# Antibody Fv variants against plant cytochrome b-c1 complex subunit 7

The target is cytochrome b-c1 complex subunit 7 from Viridiplantae: MTSLLKQVALPVFNSLATTYRSVVGAKLAKYGLRFDDLQDPLKDEDVAEALRRLPPDVVVARNCRLRRALDLSCKHEALPKDLLEKQTPELSYLQDVLNEVRAERRERAQLGAPAPYTRIYYD

The starting Fv, numbered sequentially along each chain, is: VH: QVQLVQSGAEVKKPGASVKVSCKGSGYIFTVNNIHWVRQAPGQRLEWIGEILLLFNYAKYNQKFKGRVTLTVDISASTAYMELSSLRSEDTAVYYCAREAFSPYPYDPVDIWGQGTLVTVSS VL: DVVMTQSPLSLPVTPGEPASISCRSSQSVVDTRGNNRLNWYLQKPGQSPQLLIYGASNRASGVPDRFSGSGSGTDFTLKISRVEAEDVGVYYCMQDRHSPFTFGQGTKVEIK

Backbone model:
């Protein structure tokens, strides 16, 4: 019973997650955005650092996409059909650098602040 | 499942400010715009403004510019409308409403909050 | 501001009979892609507005097929093919083409 329910429920759950990402991707494509464009450097220091590491032309392109998307959203419009078909909302430009930044933060935390249980043991 | 839940009724004196909250649930809060609309007793619906949540950017009906501020707390899935320098004619039910999340060429306002009565009296 | 004018403002109807509501805008509400940015809402007594029709003629999810919208440019019509008791309330047209977005005066539909 439990194993069968998990097997049936898991494919349904995965289908909902795929549908969710597909619908959000379509919305982003209407404005010419990518998923990575949604990362907010004002709310996440790691995103801010990752953006600082990217080539300047990648950052300029990101800012142009954001400015265009704001204009379209203000007008309650979408990209023309011929441009809409060319959009790649899933194309990542930030995630590898962001993962590197986060790995460096974790490593720095380990070296600078020993694990709490280590202190309990030694004391 | 999709809903917008607003804060409770408020009674204010002239010259005060009011801040109405609007919490969204059951959808991706960040990709849809939130609109604010009011209805004074016996009057037509009146658009106050909208906030473009993706950009944290507000557009206002010029009638309210200078007195209204629209903000959002994305982590709390909550939008806010603050109206200052209240007058008796600001007595109304204040609604938040979201734009549809749709693959259609344009997204109409489809889901409304329950409304928040703001009463301004001496 | 774009002025939205509804007619009639009061519409007593007999159950089972058709009803028609007119909405006229002072400016065209067609966007750059050719969409008529005209929406219809029903506000039942004591409730929030609910979307009936968007883009002049598209029924919102869950709206019965007795509701239909038509028109373009500046002249729009909402029709109810057979009015039911649950259809009572105030009907508003609304344009979202030009800022500020504006609503009509409302048409109060009630059973006579």

All structures and binding effects described here are computed predictions, not measurements.

1. The first mutation is R to L at light position 37, where the arginine hydrogen-bonds to the backbone of target H76. The variant's predicted grip on the target neither tightens nor loosens, so the starting design remains the baseline. The leucine finds no lasting contact and light T32 loses its bond to target E77, while heavy E50 settles against target H76, which may offset the losses.

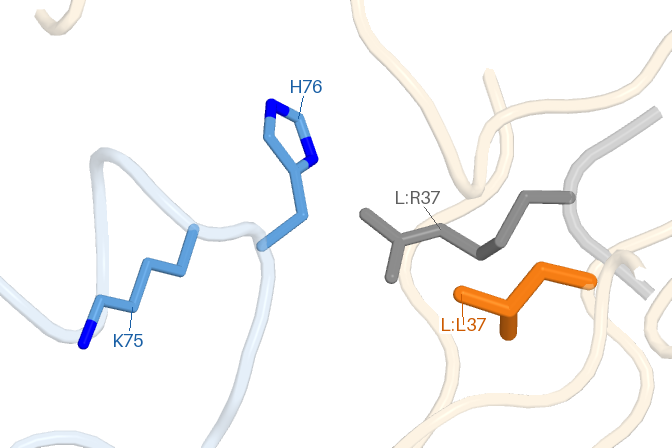
R to L at light position 37 beside target K75 and H76, with the old side chain gray, the new one orange and target residues blue. Throughout, dashed lines are the polar contacts of just the one model drawn; the description keeps to bonds found in a majority of the models.

2. This trial makes F to L at heavy position 101, whose ring rests against target V23 and K27. Predicted binding stays about where it was, and the baseline is unchanged. Leucine reaches only target K27, suggesting that the ring's extra contact adds little.

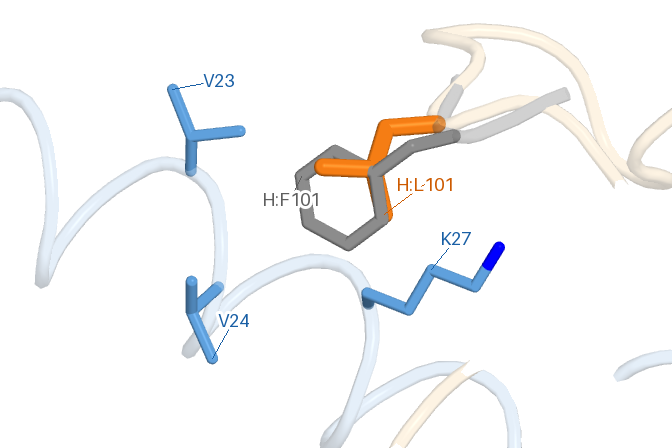
F to L at heavy position 101, with target V23, V24 and K27.

3. Two mutations come together: L to K at heavy position 52 and D to L at heavy position 107. The leucine lies against target S73 and C74, and the aspartate forms salt bridges with target K27 and K30. The variant is expected to bind far less tightly than the baseline and is dropped. It cannot be placed reliably on the target, so its contacts are unknown. Putting a charge into a packed site and removing salt bridges could both be costly, but the trial does not separate them.

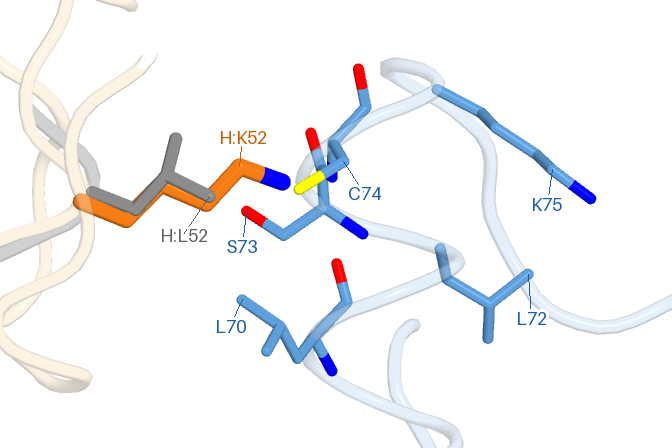
L to K at heavy position 52, laid onto the earlier design's pose, with target L70, L72, S73, C74 and K75.

4. Next come T to S at light position 32 and R to N at light position 33. The threonine hydrogen-bonds to target E77, and the arginine to the backbone of target L79. The modelled grip is essentially unchanged, and neither mutation is kept. Serine preserves the hydroxyl and its bond, while asparagine only grazes target A78, so the arginine's bond appears dispensable.

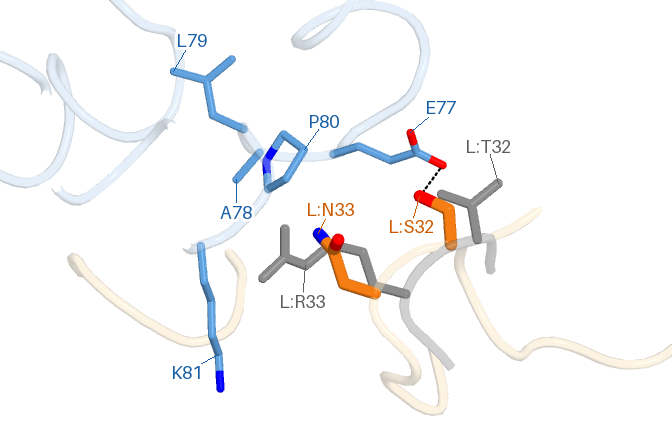
T to S at light position 32 and R to N at light position 33, with target E77 through K81.

5. The mutation is T to L at heavy position 30, where threonine has no consistent contact with the target. Predicted binding gets better, and this variant becomes the baseline. Leucine brushes target Y20 and L38, while heavy I28 gains contact with target V23 and heavy F101 with target A26. A larger nonpolar side chain probably suits this hydrophobic patch and may help neighboring loops settle against the helix.

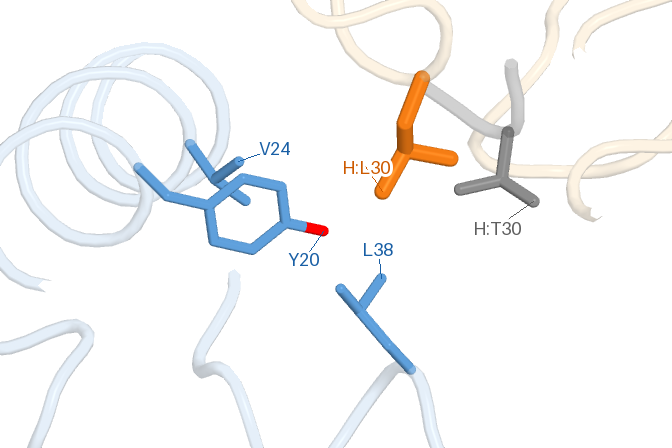
T to L at heavy position 30, with target Y20, V24 and L38.

6. This trial pairs F to S at heavy position 101 with P to H at heavy position 105. The phenylalanine now sits against target A26 and K27, and the proline has no stable target partner. The variant is predicted to bind more tightly than the baseline, so both mutations carry forward. Serine only skims target K27, while histidine rests against target A78. The new contact may help, as may a loop freed from proline's rigidity, but neither mutation can be credited alone.

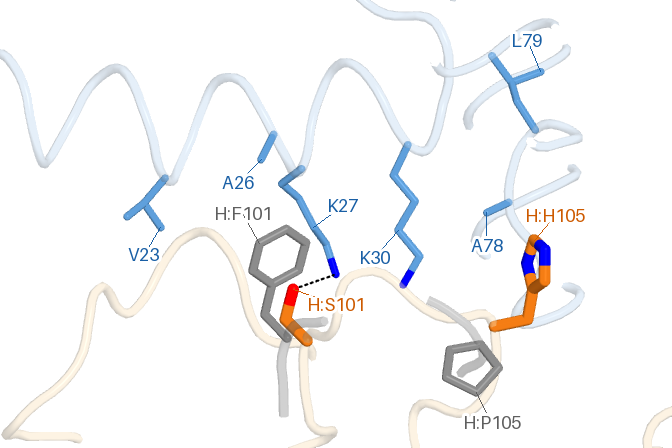
F to S at heavy position 101 and P to H at heavy position 105, with target V23, A26, K27, K30, A78 and L79.

7. The mutation is V to E at heavy position 31. Valine nestles against target V23, V24 and K27, and its backbone hydrogen-bonds to that lysine. The predicted grip loosens sharply, and the baseline keeps valine. Glutamate retains the backbone bond and touches target V23 and K27, but loses V24. Burying a carboxylate beside nonpolar residues likely costs more than the nearby lysine repays.

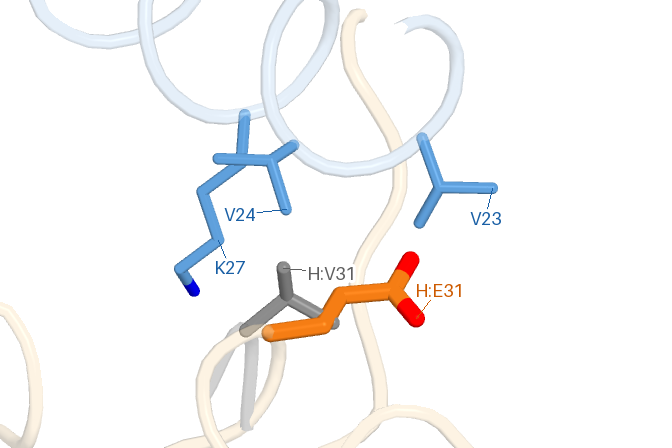
V to E at heavy position 31, with target V23, V24 and K27.

8. Here R to N at light position 33 is made alone. In the current baseline, the arginine hydrogen-bonds to the backbone of target A78. Computed binding stays roughly level, and the mutation is not kept. Asparagine holds no persistent contact, again suggesting that this position contributes little.

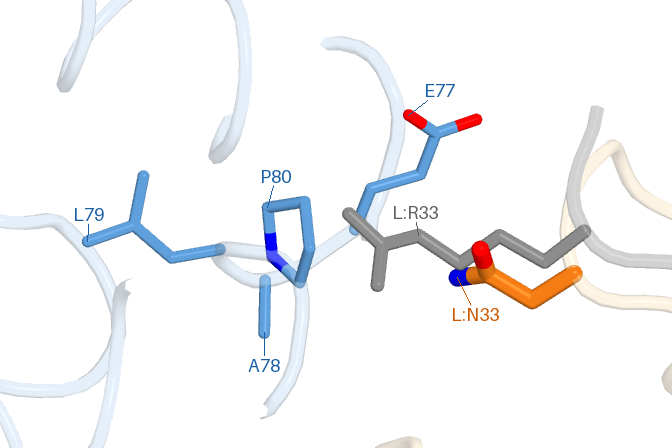
R to N at light position 33, with target E77, A78, L79 and P80.

9. This trial combines L to G at heavy position 52 with K to G at heavy position 59. The leucine contacts target S73 and C74, while the lysine lies along target C74 and hydrogen-bonds to its backbone. The variant is expected to bind much more weakly than the baseline and is set aside. No dependable binding arrangement emerges. Two glycines probably strip away the packing around target C74 and slacken the loop, though their separate effects are unknown.

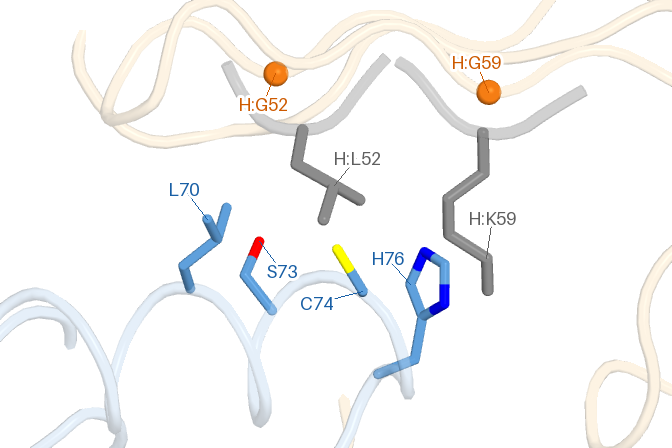
L to G at heavy position 52 and K to G at heavy position 59, with target L70, S73, C74 and H76.

10. The mutation is L to P at heavy position 52, replacing the side chain that meets target S73 and C74. The modelled grip loosens, so leucine stays. The backbones of heavy P52, L54 and F55 now hydrogen-bond to target K6, and heavy F55 gains target L5 while losing target L33. These contacts near the target's N terminus suggest a shifted pose, perhaps because proline reshapes the loop and cannot reproduce leucine's packing.

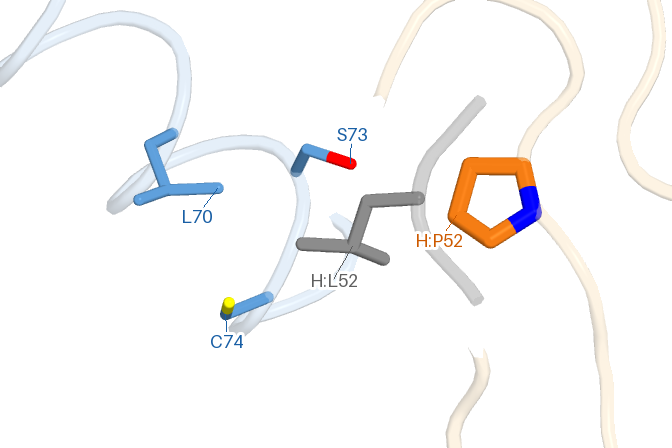
L to P at heavy position 52, with target L70, S73 and C74.

11. Here T to S at light position 32 is made alone, at the residue that hydrogen-bonds to target E77. Predicted binding holds steady, and the baseline stands. Serine makes the same bond, so threonine's methyl group seems unimportant.

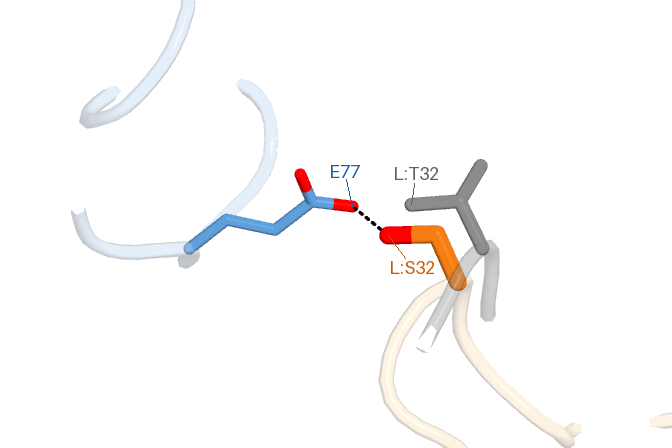
T to S at light position 32, with target E77.

12. The mutation is Y to R at heavy position 104, where tyrosine makes no sustained target contact. The variant is expected to bind about as well as the baseline and is not adopted. The new residue hydrogen-bonds to target K30 through its own backbone, so its charged side chain probably adds little.

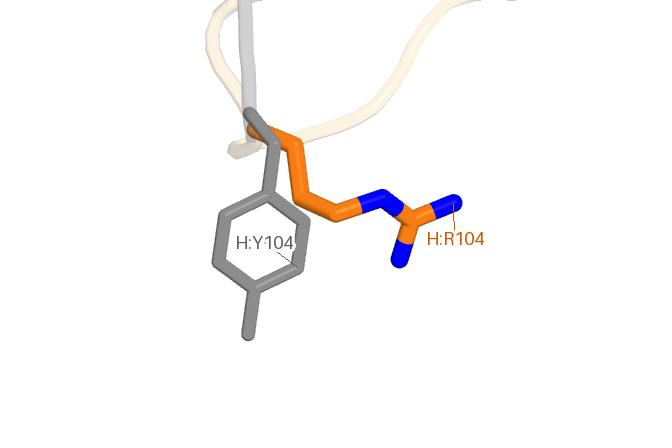
Y to R at heavy position 104, with no target residue close enough to be drawn.

13. This trial joins T to S at light position 32 with R to Q at light position 33. The old residues hydrogen-bond to target E77 and the backbone of target A78, respectively. The predicted grip is neither firmer nor weaker, leaving the baseline in place. Both bonds survive, which suggests that neutral polar side chains suffice here.

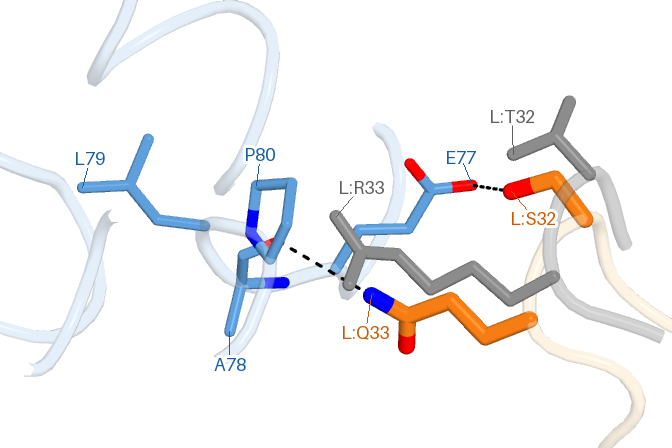
T to S at light position 32 and R to Q at light position 33, with target E77 through P80.

14. The mutation is N to D at heavy position 33, where asparagine lightly touches target S73. Predicted binding improves, and the variant becomes the baseline. Aspartate keeps that light touch and also just reaches target K27. Since the two side chains are nearly the same shape, attraction to the lysine is a plausible reason, although no salt bridge appears.

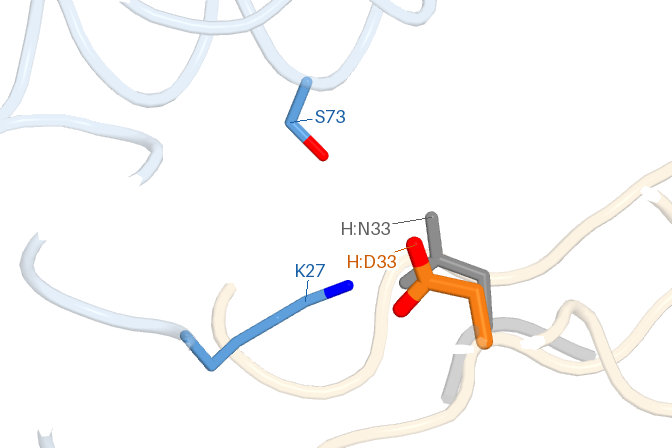
N to D at heavy position 33, with target K27 and S73.

15. Next is R to Q at light position 37, whose arginine hydrogen-bonds to the backbone of target H76. The variant is predicted to bind about as tightly as the baseline and is not carried forward. Glutamine, like leucine before it, has no regular target contact, so this bond appears to be worth little.

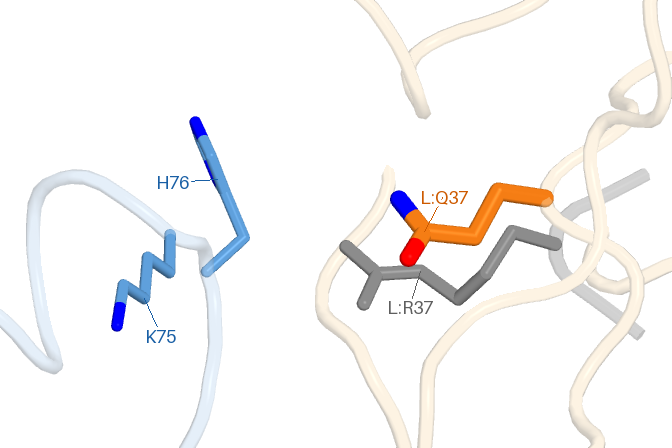
R to Q at light position 37, with target K75 and H76.

16. The mutation is V to I at heavy position 31, where valine contacts target V23, V24 and K27 and bonds to that lysine through its own backbone. The computed grip hardly changes, and valine stays. Isoleucine keeps all of this except the contact with target V23. Heavy I28 gains target V24, and heavy L54 loses target K27. The site seems to accept a slightly larger nonpolar group far more readily than a negative charge.

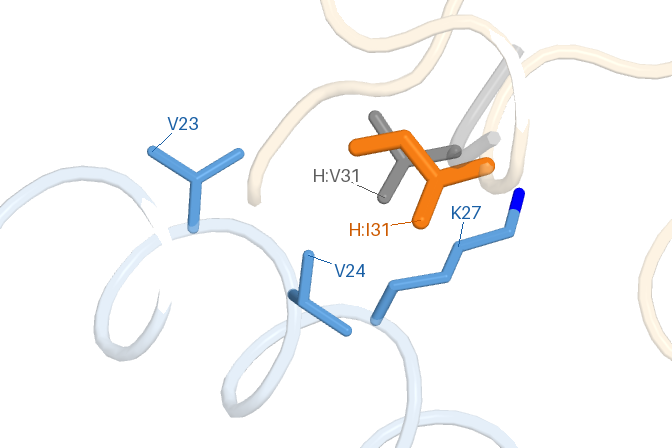
V to I at heavy position 31, with target V23, V24 and K27.

The best design overall is the variant from trial 14: VH: QVQLVQSGAEVKKPGASVKVSCKGSGYIFLVNDIHWVRQAPGQRLEWIGEILLLFNYAKYNQKFKGRVTLTVDISASTAYMELSSLRSEDTAVYYCAREASSPYHYDPVDIWGQGTLVTVSS VL: DVVMTQSPLSLPVTPGEPASISCRSSQSVVDTRGNNRLNWYLQKPGQSPQLLIYGASNRASGVPDRFSGSGSGTDFTLKISRVEAEDVGVYYCMQDRHSPFTFGQGTKVEIK

It carries four mutations, all in the heavy chain: T to L at position 30, N to D at position 33, F to S at position 101 and P to H at position 105. It is predicted to bind far better than the starting design, and its modelled interface is moderately confident.

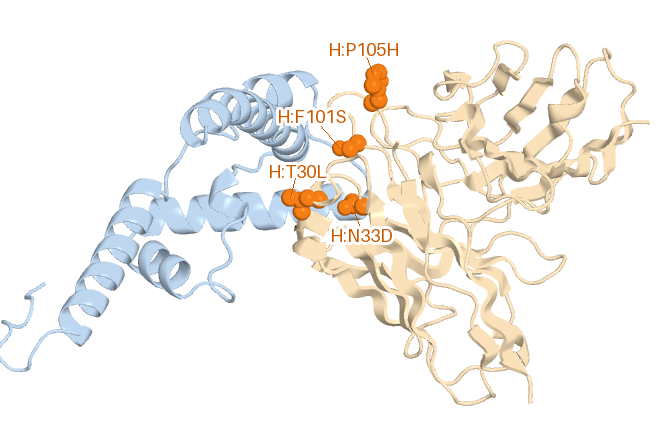
The whole final complex, with the target pale blue, the binder pale orange and side chains that differ from the start as orange spheres.

Against this target, the predictions favor a nonpolar heavy-chain surface laid across the helices. Heavy I28 and V31 cover the patch around target Y20, V23 and V24, with leucine preferred to threonine at heavy position 30 and either valine or isoleucine suiting position 31. Heavy L54 meets target K27, L28 and Y31. Heavy L52 and the aromatic F55 and Y57 cover target A69, L70, S73 and C74, while heavy K59 adds a long side chain that bonds to the backbone of target C74.

Around that core, the favored design is polar. Heavy E50 and E99 hydrogen-bond to target H76, with light F101 alongside, although no trial varies these three. Acidic side chains at heavy positions 33 and 107 face target K27 and K30, and heavy S101 and H105 are favored as a pair. Light positions 32, 33 and 37 and heavy position 104 tolerate the substitutions tried, without predicted gain. The predictions argue against glutamate at heavy position 31, proline at heavy position 52, and giving up heavy L52 together with either heavy K59 or heavy D107.